# Fitting a helical minibinder to 6-carboxy-5,6,7,8-tetrahydropterin synthase

The site on 6-carboxy-5,6,7,8-tetrahydropterin synthase from Lactobacillales posed a problem of mixed chemistry. Leucines and aromatic rings lay among lysines and carboxylates, spread over helices and their neighboring loops. A binder had to cover the greasy surface without stranding those charges away from water or a partner.

Target sequence: MNNMRKNYKLKFYVNASHAIRWEKGEGKQHNHTWEIICEITTKNDHMIVFSDIEKAIELYFHKFLGVFLNEVYPFDELNPTLENFADFLFKEISKLVESFAAELIRIEVGETPVRFYCITKI

The starting design, an 85-residue helical minibinder: SAEEQRLRNTRAVVEAAEEVLEEEDPLGPEQMPTSEQRREMFRERATRRGVTSPEVLRKGAELLALMTEGEVEARLRRAARAAAQ

Co-folded model of the target and the binder:
Amino acid sequence: MNNMRKNYKLKFYVNASHAIRWEKGEGKQHNHTWEIICEITTKNDHMIVFSDIEKAIELYFHKFLGVFLNEVYPFDELNPTLENFADFLFKEISKLVESFAAELIRIEVGETPVRFYCITKI
Amino acid sequence: SAEEQRLRNTRAVVEAAEEVLEEEDPLGPEQMPTSEQRREMFRERATRRGVTSPEVLRKGAELLALMTEGEVEARLRRAARAAAQ
């Protein structure tokens, strides 16, 4: 009868730089304003106070503000591609929102206004 | 109610974590707290805000670790690479 899925959407911006690695070494460092969109739902009818989740995610992103991603975990080893960044953030934000009785069901990570990599939990 | 208490605890945990991180911003590298010191700083600030449950304190410390966990590991990996050169 009811085939609708309902969720909330939160958007964040992170200024950070990265350089893609290849056989010949690191490419040129360049900065992006990363757009991070998190779609979340609540577990078992629990209430969510969104200002708290928003603050917690903002605090999590504080460690990336203005950094060169290649110098911080895990991108000091892992190639800091759009896809790898999105994969990493999906795992980390999933753990974070569980503290709020919430679940991350989709993340979208934008390297530029026109290029996004998206992960949806099935 | 239990739900209201859960929401209050969550707020207190977030605010305590924020306070710890803001106190670290002006510190130089040699003045940065260890993971254990961060946990103690967090525990004190969360307790001051009324959090008494050991489970809530433990989960809050895990949240704070997520905010800082990768930085220590990255430093160790960079040091290892430098030593190998």

All structures and outcomes here came from a structure prediction model, and real binding may differ. Each round mutated the running best, initially the starting design, and was compared with it.

## Round 1: R11V

R11V, in the binder's first helix, ranked lower than the start. Arg11 had lain against target Asp52 and formed a salt bridge with it. Valine has neither the reach nor the charge for that pairing, which may explain the result, although the variant could not be placed reliably on the target.

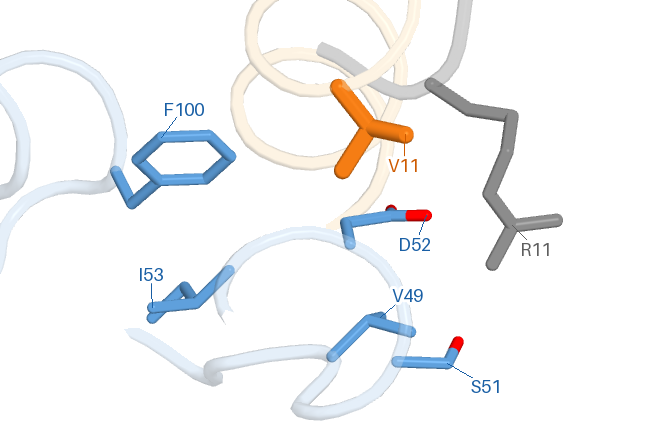
R11V laid onto the earlier pose, with the old side chain gray, the new one orange, and target residues, including Val49, Asp52 and Phe100, blue. Each close-up shows one of several predicted models, with close polar atoms joined by dashes; only those that persist from model to model count as bonds in the text.

## Round 2: R11E

Reversing the same charge with R11E was predicted to impair binding. No dependable complex emerged, but in the original arrangement the glutamate would have faced target Asp52, plausibly turning attraction into repulsion.

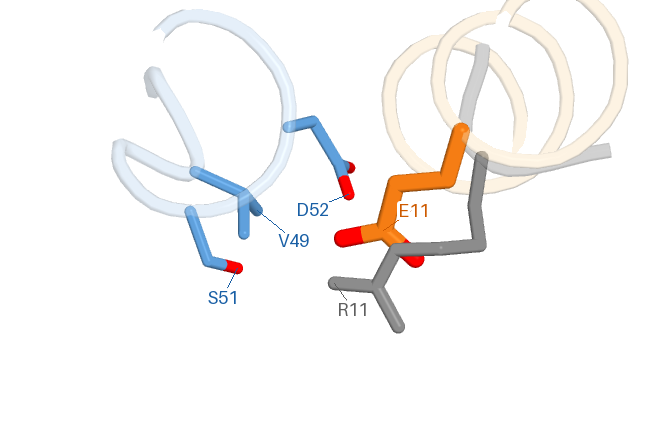
R11E laid onto the earlier pose, with target Val49, Ser51 and Asp52.

## Round 3: E73I

With E73I in helix 4, the design ranked lower. Binder Glu73 had only grazed target Asp76, and the isoleucine variant's placement was uncertain. The contacts did not explain the loss.

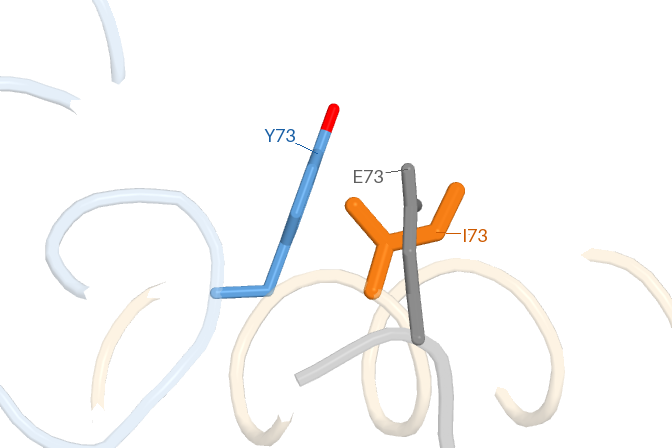
E73I superimposed on the earlier pose, beside target Tyr73.

## Round 4: L21H

The helix 1 mutation L21H was predicted to impair binding. Leu21 had rested against target Leu59, a simple hydrophobic pairing. A more polar imidazole probably suited that neighbor less well, though there was no trustworthy pose to confirm it.

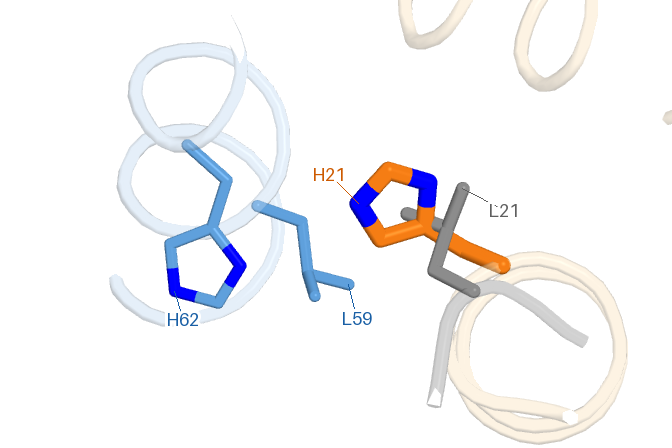
L21H with target Leu59 and His62.

## Round 5: R77M

R77M, in helix 4, ranked lower, leaving the starting design as the running best. Arg77 had formed a salt bridge with target Asp76. Methionine keeps much of the length but none of the charge, so the missing ion pair was a likely cause. The model did not settle on a binding mode.

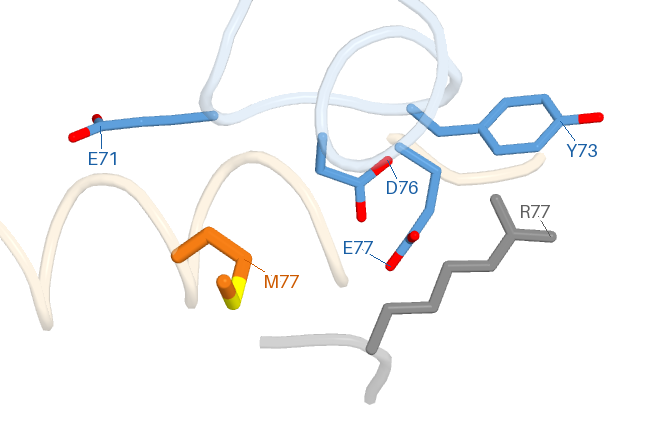
R77M laid onto the earlier pose, with target Glu71, Tyr73, Asp76 and Glu77.

## Round 6: T10N

T10N, in helix 1, ranked far higher and became the running best. Threonine had sat against target Phe100, and asparagine did the same, so the contacts did not account for so large a gain. Removing a β-branched residue may have favored the helix, but that remained a conjecture.

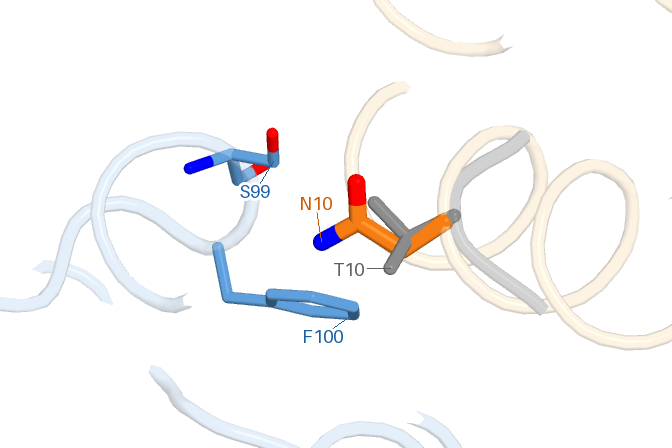
T10N with target Ser99 and Phe100.

## Round 7: E69R and E71V

Together, E69R in the loop before helix 4 and E71V within that helix were predicted to improve binding. Both were carried forward alongside Asn10.

Binder Glu69 had been close to the like charge of target Glu92. Arginine removed that pairing, kept the backbone hydrogen bond to target Lys63 and the contact with target Tyr73, and added a hydrogen bond to the tyrosine. Binder Val71 settled against target Lys63, which the glutamate had only brushed, and farther away binder Glu3 gained contact with target Met47. Charge relief and closer packing were both plausible contributors, and neither mutation could be credited alone.

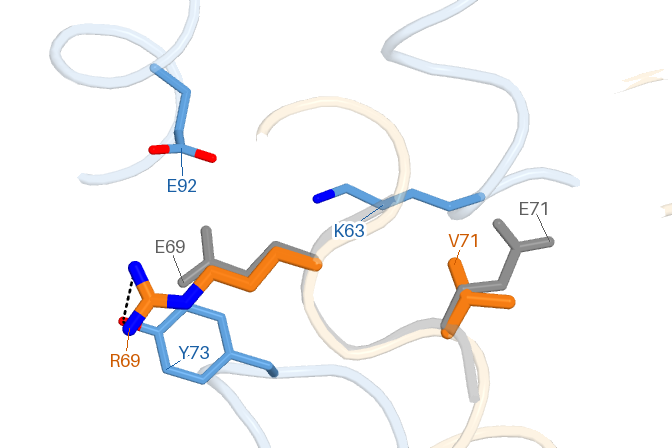
E69R and E71V with target Lys63, Tyr73 and Glu92.

## Round 8: R45A

R45A, in helix 2, left the ranking essentially unchanged and was not kept. Neither arginine nor alanine made a persistent contact with the target, consistent with a position outside the interface.

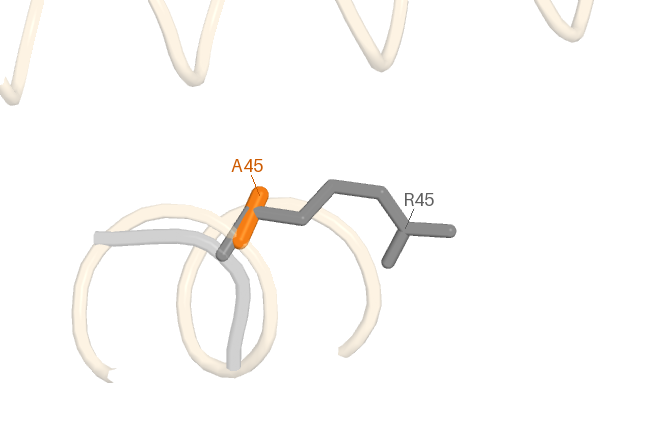
R45A, with no target residue near enough to be drawn.

## Round 9: M67W and R69M

Combining M67W in helix 3 with R69M in the loop was predicted to impair binding severely. Met67 had nestled against target Ala56, Leu59 and Tyr60. Tryptophan retained these, reached target Leu96 and hydrogen-bonded to the Ala56 backbone, while binder Leu63 gained contact with target Ser99.

Met69, however, kept only its packing against target Tyr73, losing the hydrogen bonds to that residue and to target Lys63. The binder also lost the Asp25 hydrogen bond to target His62, the Leu66 contact with target Tyr60 and the Arg81 salt bridge to target Glu71. The bulky indole may have shifted the binder, or the loop may have lost its anchoring; this round could not separate the two.

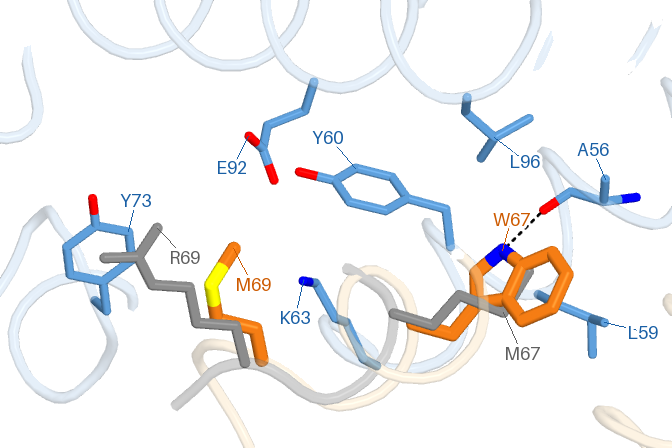
M67W and R69M with target residues including Ala56, Tyr60, Lys63 and Tyr73.

## Round 10: R69F and R78S

The pair R69F and R78S, in the loop and helix 4 respectively, ranked far lower. No reliable pose was found. Phenylalanine could not have supplied a side-chain hydrogen bond to target Tyr73, whereas Arg78 had only skimmed target Gly66 and Glu71. That made the loop mutation the likelier culprit, without isolating it.

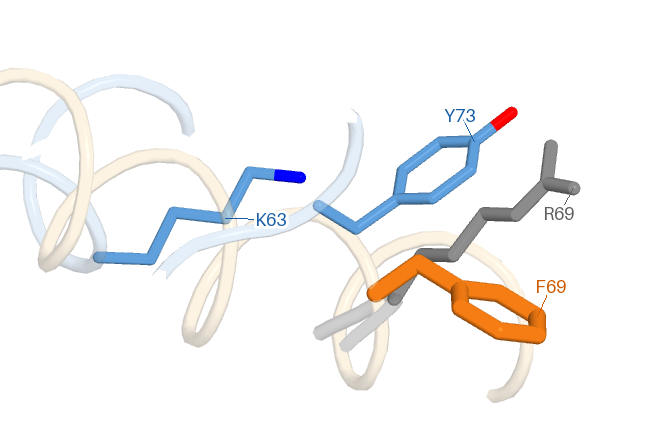
R69F laid onto the earlier pose, with target Lys63 and Tyr73.

## Round 11: R11I

A large drop in rank followed R11I in helix 1. Like valine, isoleucine is uncharged and β-branched, and again the complex was poorly defined. The extra carbon evidently did not substitute for the salt bridge to target Asp52.

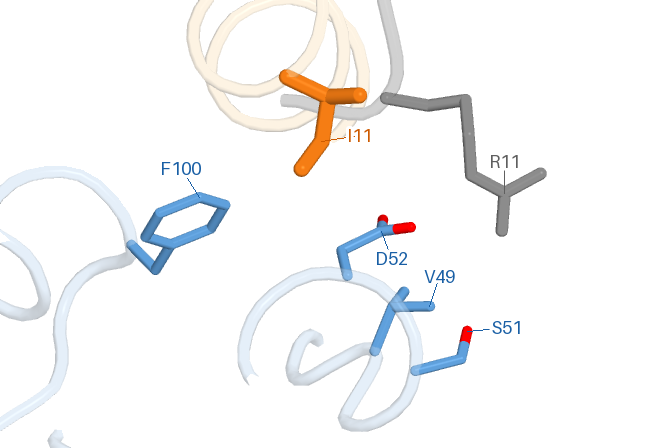
R11I with target Val49, Ser51, Asp52 and Phe100.

## Round 12: R11E and M67F

R11E in helix 1 with M67F in helix 3 was predicted to impair binding greatly. Glu11 lost the salt bridge and made only glancing contact with target Asp52. Phe67 kept methionine's partners, target Ala56, Leu59 and Tyr60, although binder Leu66 came away from Tyr60. The earlier results at position 11 pointed toward the charge reversal, but did not show that phenylalanine was harmless.

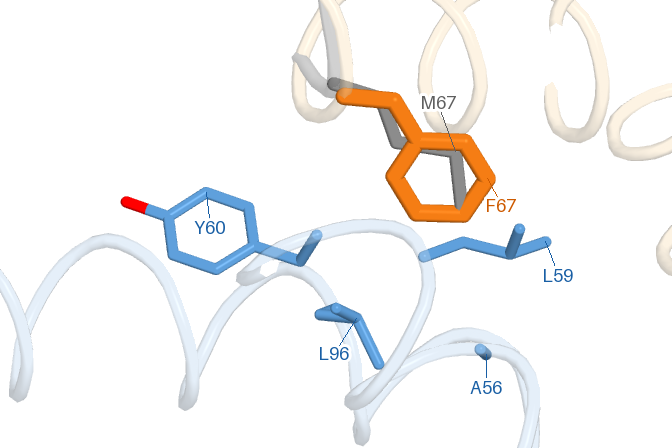
M67F with target Ala56, Leu59, Tyr60 and Leu96.

## Round 13: V14Y and L63Y

The variant carrying V14Y in helix 1 and L63Y in helix 3 ranked far lower. Val14 had fitted against target Lys55 and Phe100, and binder Leu63 against target Leu96 and Phe100. Since both converged on the same ring, larger, hydroxyl-bearing side chains may have overcrowded the patch. The variant's pose was too uncertain to check this.

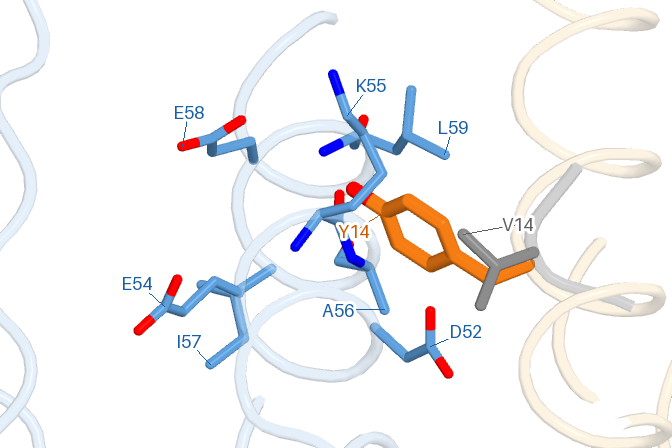
V14Y laid onto the earlier pose, with target residues including Asp52, Lys55, Ala56 and Leu59.

## Round 14: L63V and L66P

L63V and L66P, both in helix 3, were predicted to impair binding sharply. Leu66 had touched target Tyr60, Glu92, Lys95 and Leu96; proline retained only the backbone hydrogen bond to target Lys63. Val63 also hydrogen-bonded through its backbone to that lysine, and kept target Leu96 but lost Phe100.

Binder Met67 left its hydrophobic partners altogether, while binder Leu64 moved onto target Ala56 and Leu96 and binder Val14 met target Asp52. This looked like a repositioned helix, plausibly because proline lacks the amide hydrogen needed for regular helical bonding.

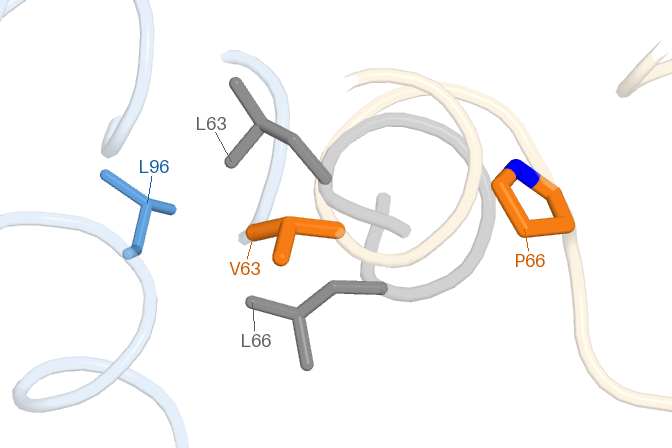
L66P and L63V with target Leu96, the old binder laid onto the new pose.

## Round 15: L7T and V71Q

With L7T in helix 1 and V71Q in helix 4, the design ranked far lower. Thr7 still reached target Val49 but no longer Met47, and Gln71 lost valine's contact with target Lys63. Binder Glu3 gave up its hydrogen bond to target His46, while binder Arg6 switched its hydrogen bond from the Met47 backbone to that histidine. Both mutations put polar groups where nonpolar ones had packed, and either could have been costly.

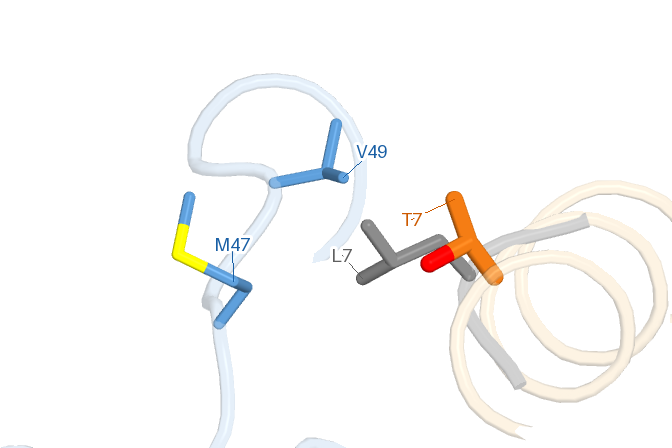
L7T with target Met47 and Val49.

## Round 16: R69K

The loop mutation R69K ranked about level with the running best, which kept arginine. Lysine preserved the backbone hydrogen bond to target Lys63 and lay against target Tyr73 without hydrogen-bonding to it. That bond therefore seemed dispensable, and a long, positive side chain may have been what mattered.

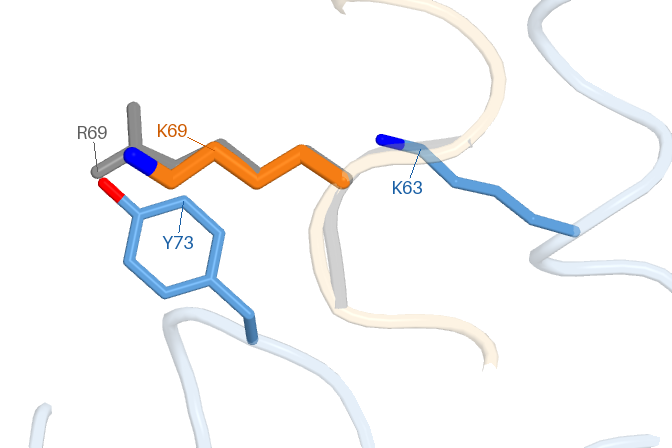
R69K with target Lys63 and Tyr73.

## Round 17: L63V

Alone, L63V in helix 3 made no appreciable difference to predicted binding and was not adopted. Valine held on to target Leu96 but fell short of Phe100, and binder Val14 gained contact with target Asp52. This tolerance implicated the proline in round 14, by itself or in combination.

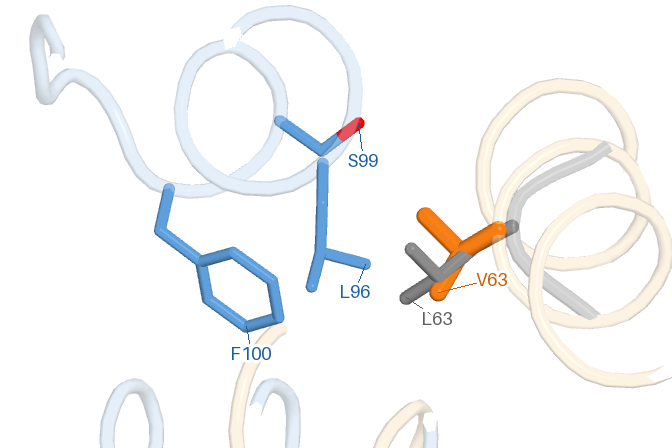
L63V with target Leu96, Ser99 and Phe100.

## Round 18: A74S

The ranking held steady with A74S in helix 4, and alanine stayed. Both small side chains rested against target Val72, with the hydroxyl adding no evident interaction.

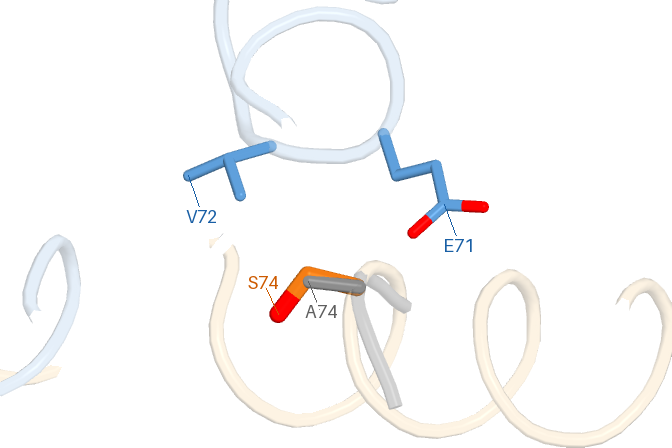
A74S with target Glu71 and Val72.

## Round 19: R6L

R6L, in helix 1, ranked about the same and was not retained. Leucine lost arginine's contact with target His46 and its hydrogen bond to the target Met47 backbone. Binder Glu3 also lost its hydrogen bond to His46, and binder Leu7 its contact with Met47. These interactions apparently counted for little, suggesting that the similar losses in round 15 were not enough to explain that drop.

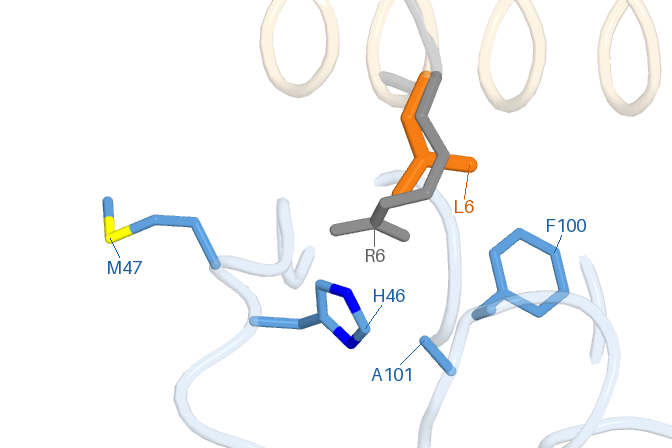
R6L with target His46, Met47, Phe100 and Ala101.

## What the predictions favored

The overall best was the round 7 design, which carried T10N, E69R and E71V. It ranked far higher than the start, and its interface was predicted with confidence.

Final sequence: SAEEQRLRNNRAVVEAAEEVLEEEDPLGPEQMPTSEQRREMFRERATRRGVTSPEVLRKGAELLALMTRGVVEARLRRAARAAAQ

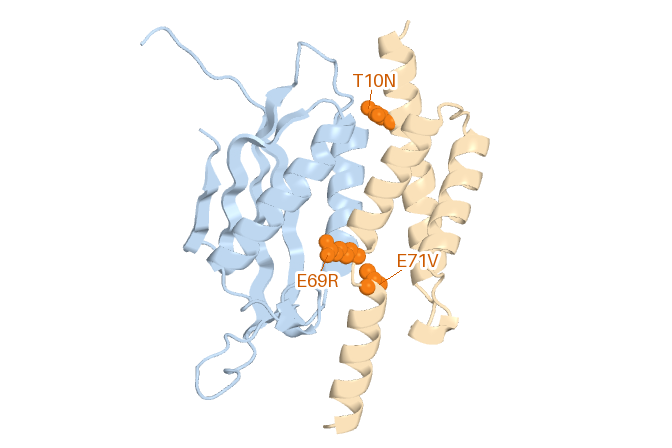
The final complex, with the target pale blue, the binder pale orange, and side chains that differ from the start as orange spheres.

The predictions favored an aliphatic center: binder Val14, Leu21, Leu63, Leu66 and Met67 covered the patch formed by target Leu59, Tyr60, Leu96 and Phe100. Asparagine at binder position 10, also against Phe100, gave the largest gain. Nonpolar Leu7 and Val71 extended the binder's packing to target Val49 and Lys63, though their individual contributions were not separated.

Around that center, the model preferred complementary charge, with binder Arg11 facing target Asp52, binder Arg77 facing target Asp76, and arginine or lysine at position 69 beside target Tyr73. Salt bridges from binder Glu18 to target Lys55 and binder Arg81 to target Glu71 were present but never tested directly. Binder positions 6, 45, 63 and 74 tolerated the single substitutions tried.

The changes to avoid, by these predictions, were removing the positive charge at binder position 11 or 77, histidine at 21 and, for unclear reasons, isoleucine at 73. Proline within helix 3 and added aromatic bulk at the interface also appeared unfavorable, although that evidence came only from paired mutations.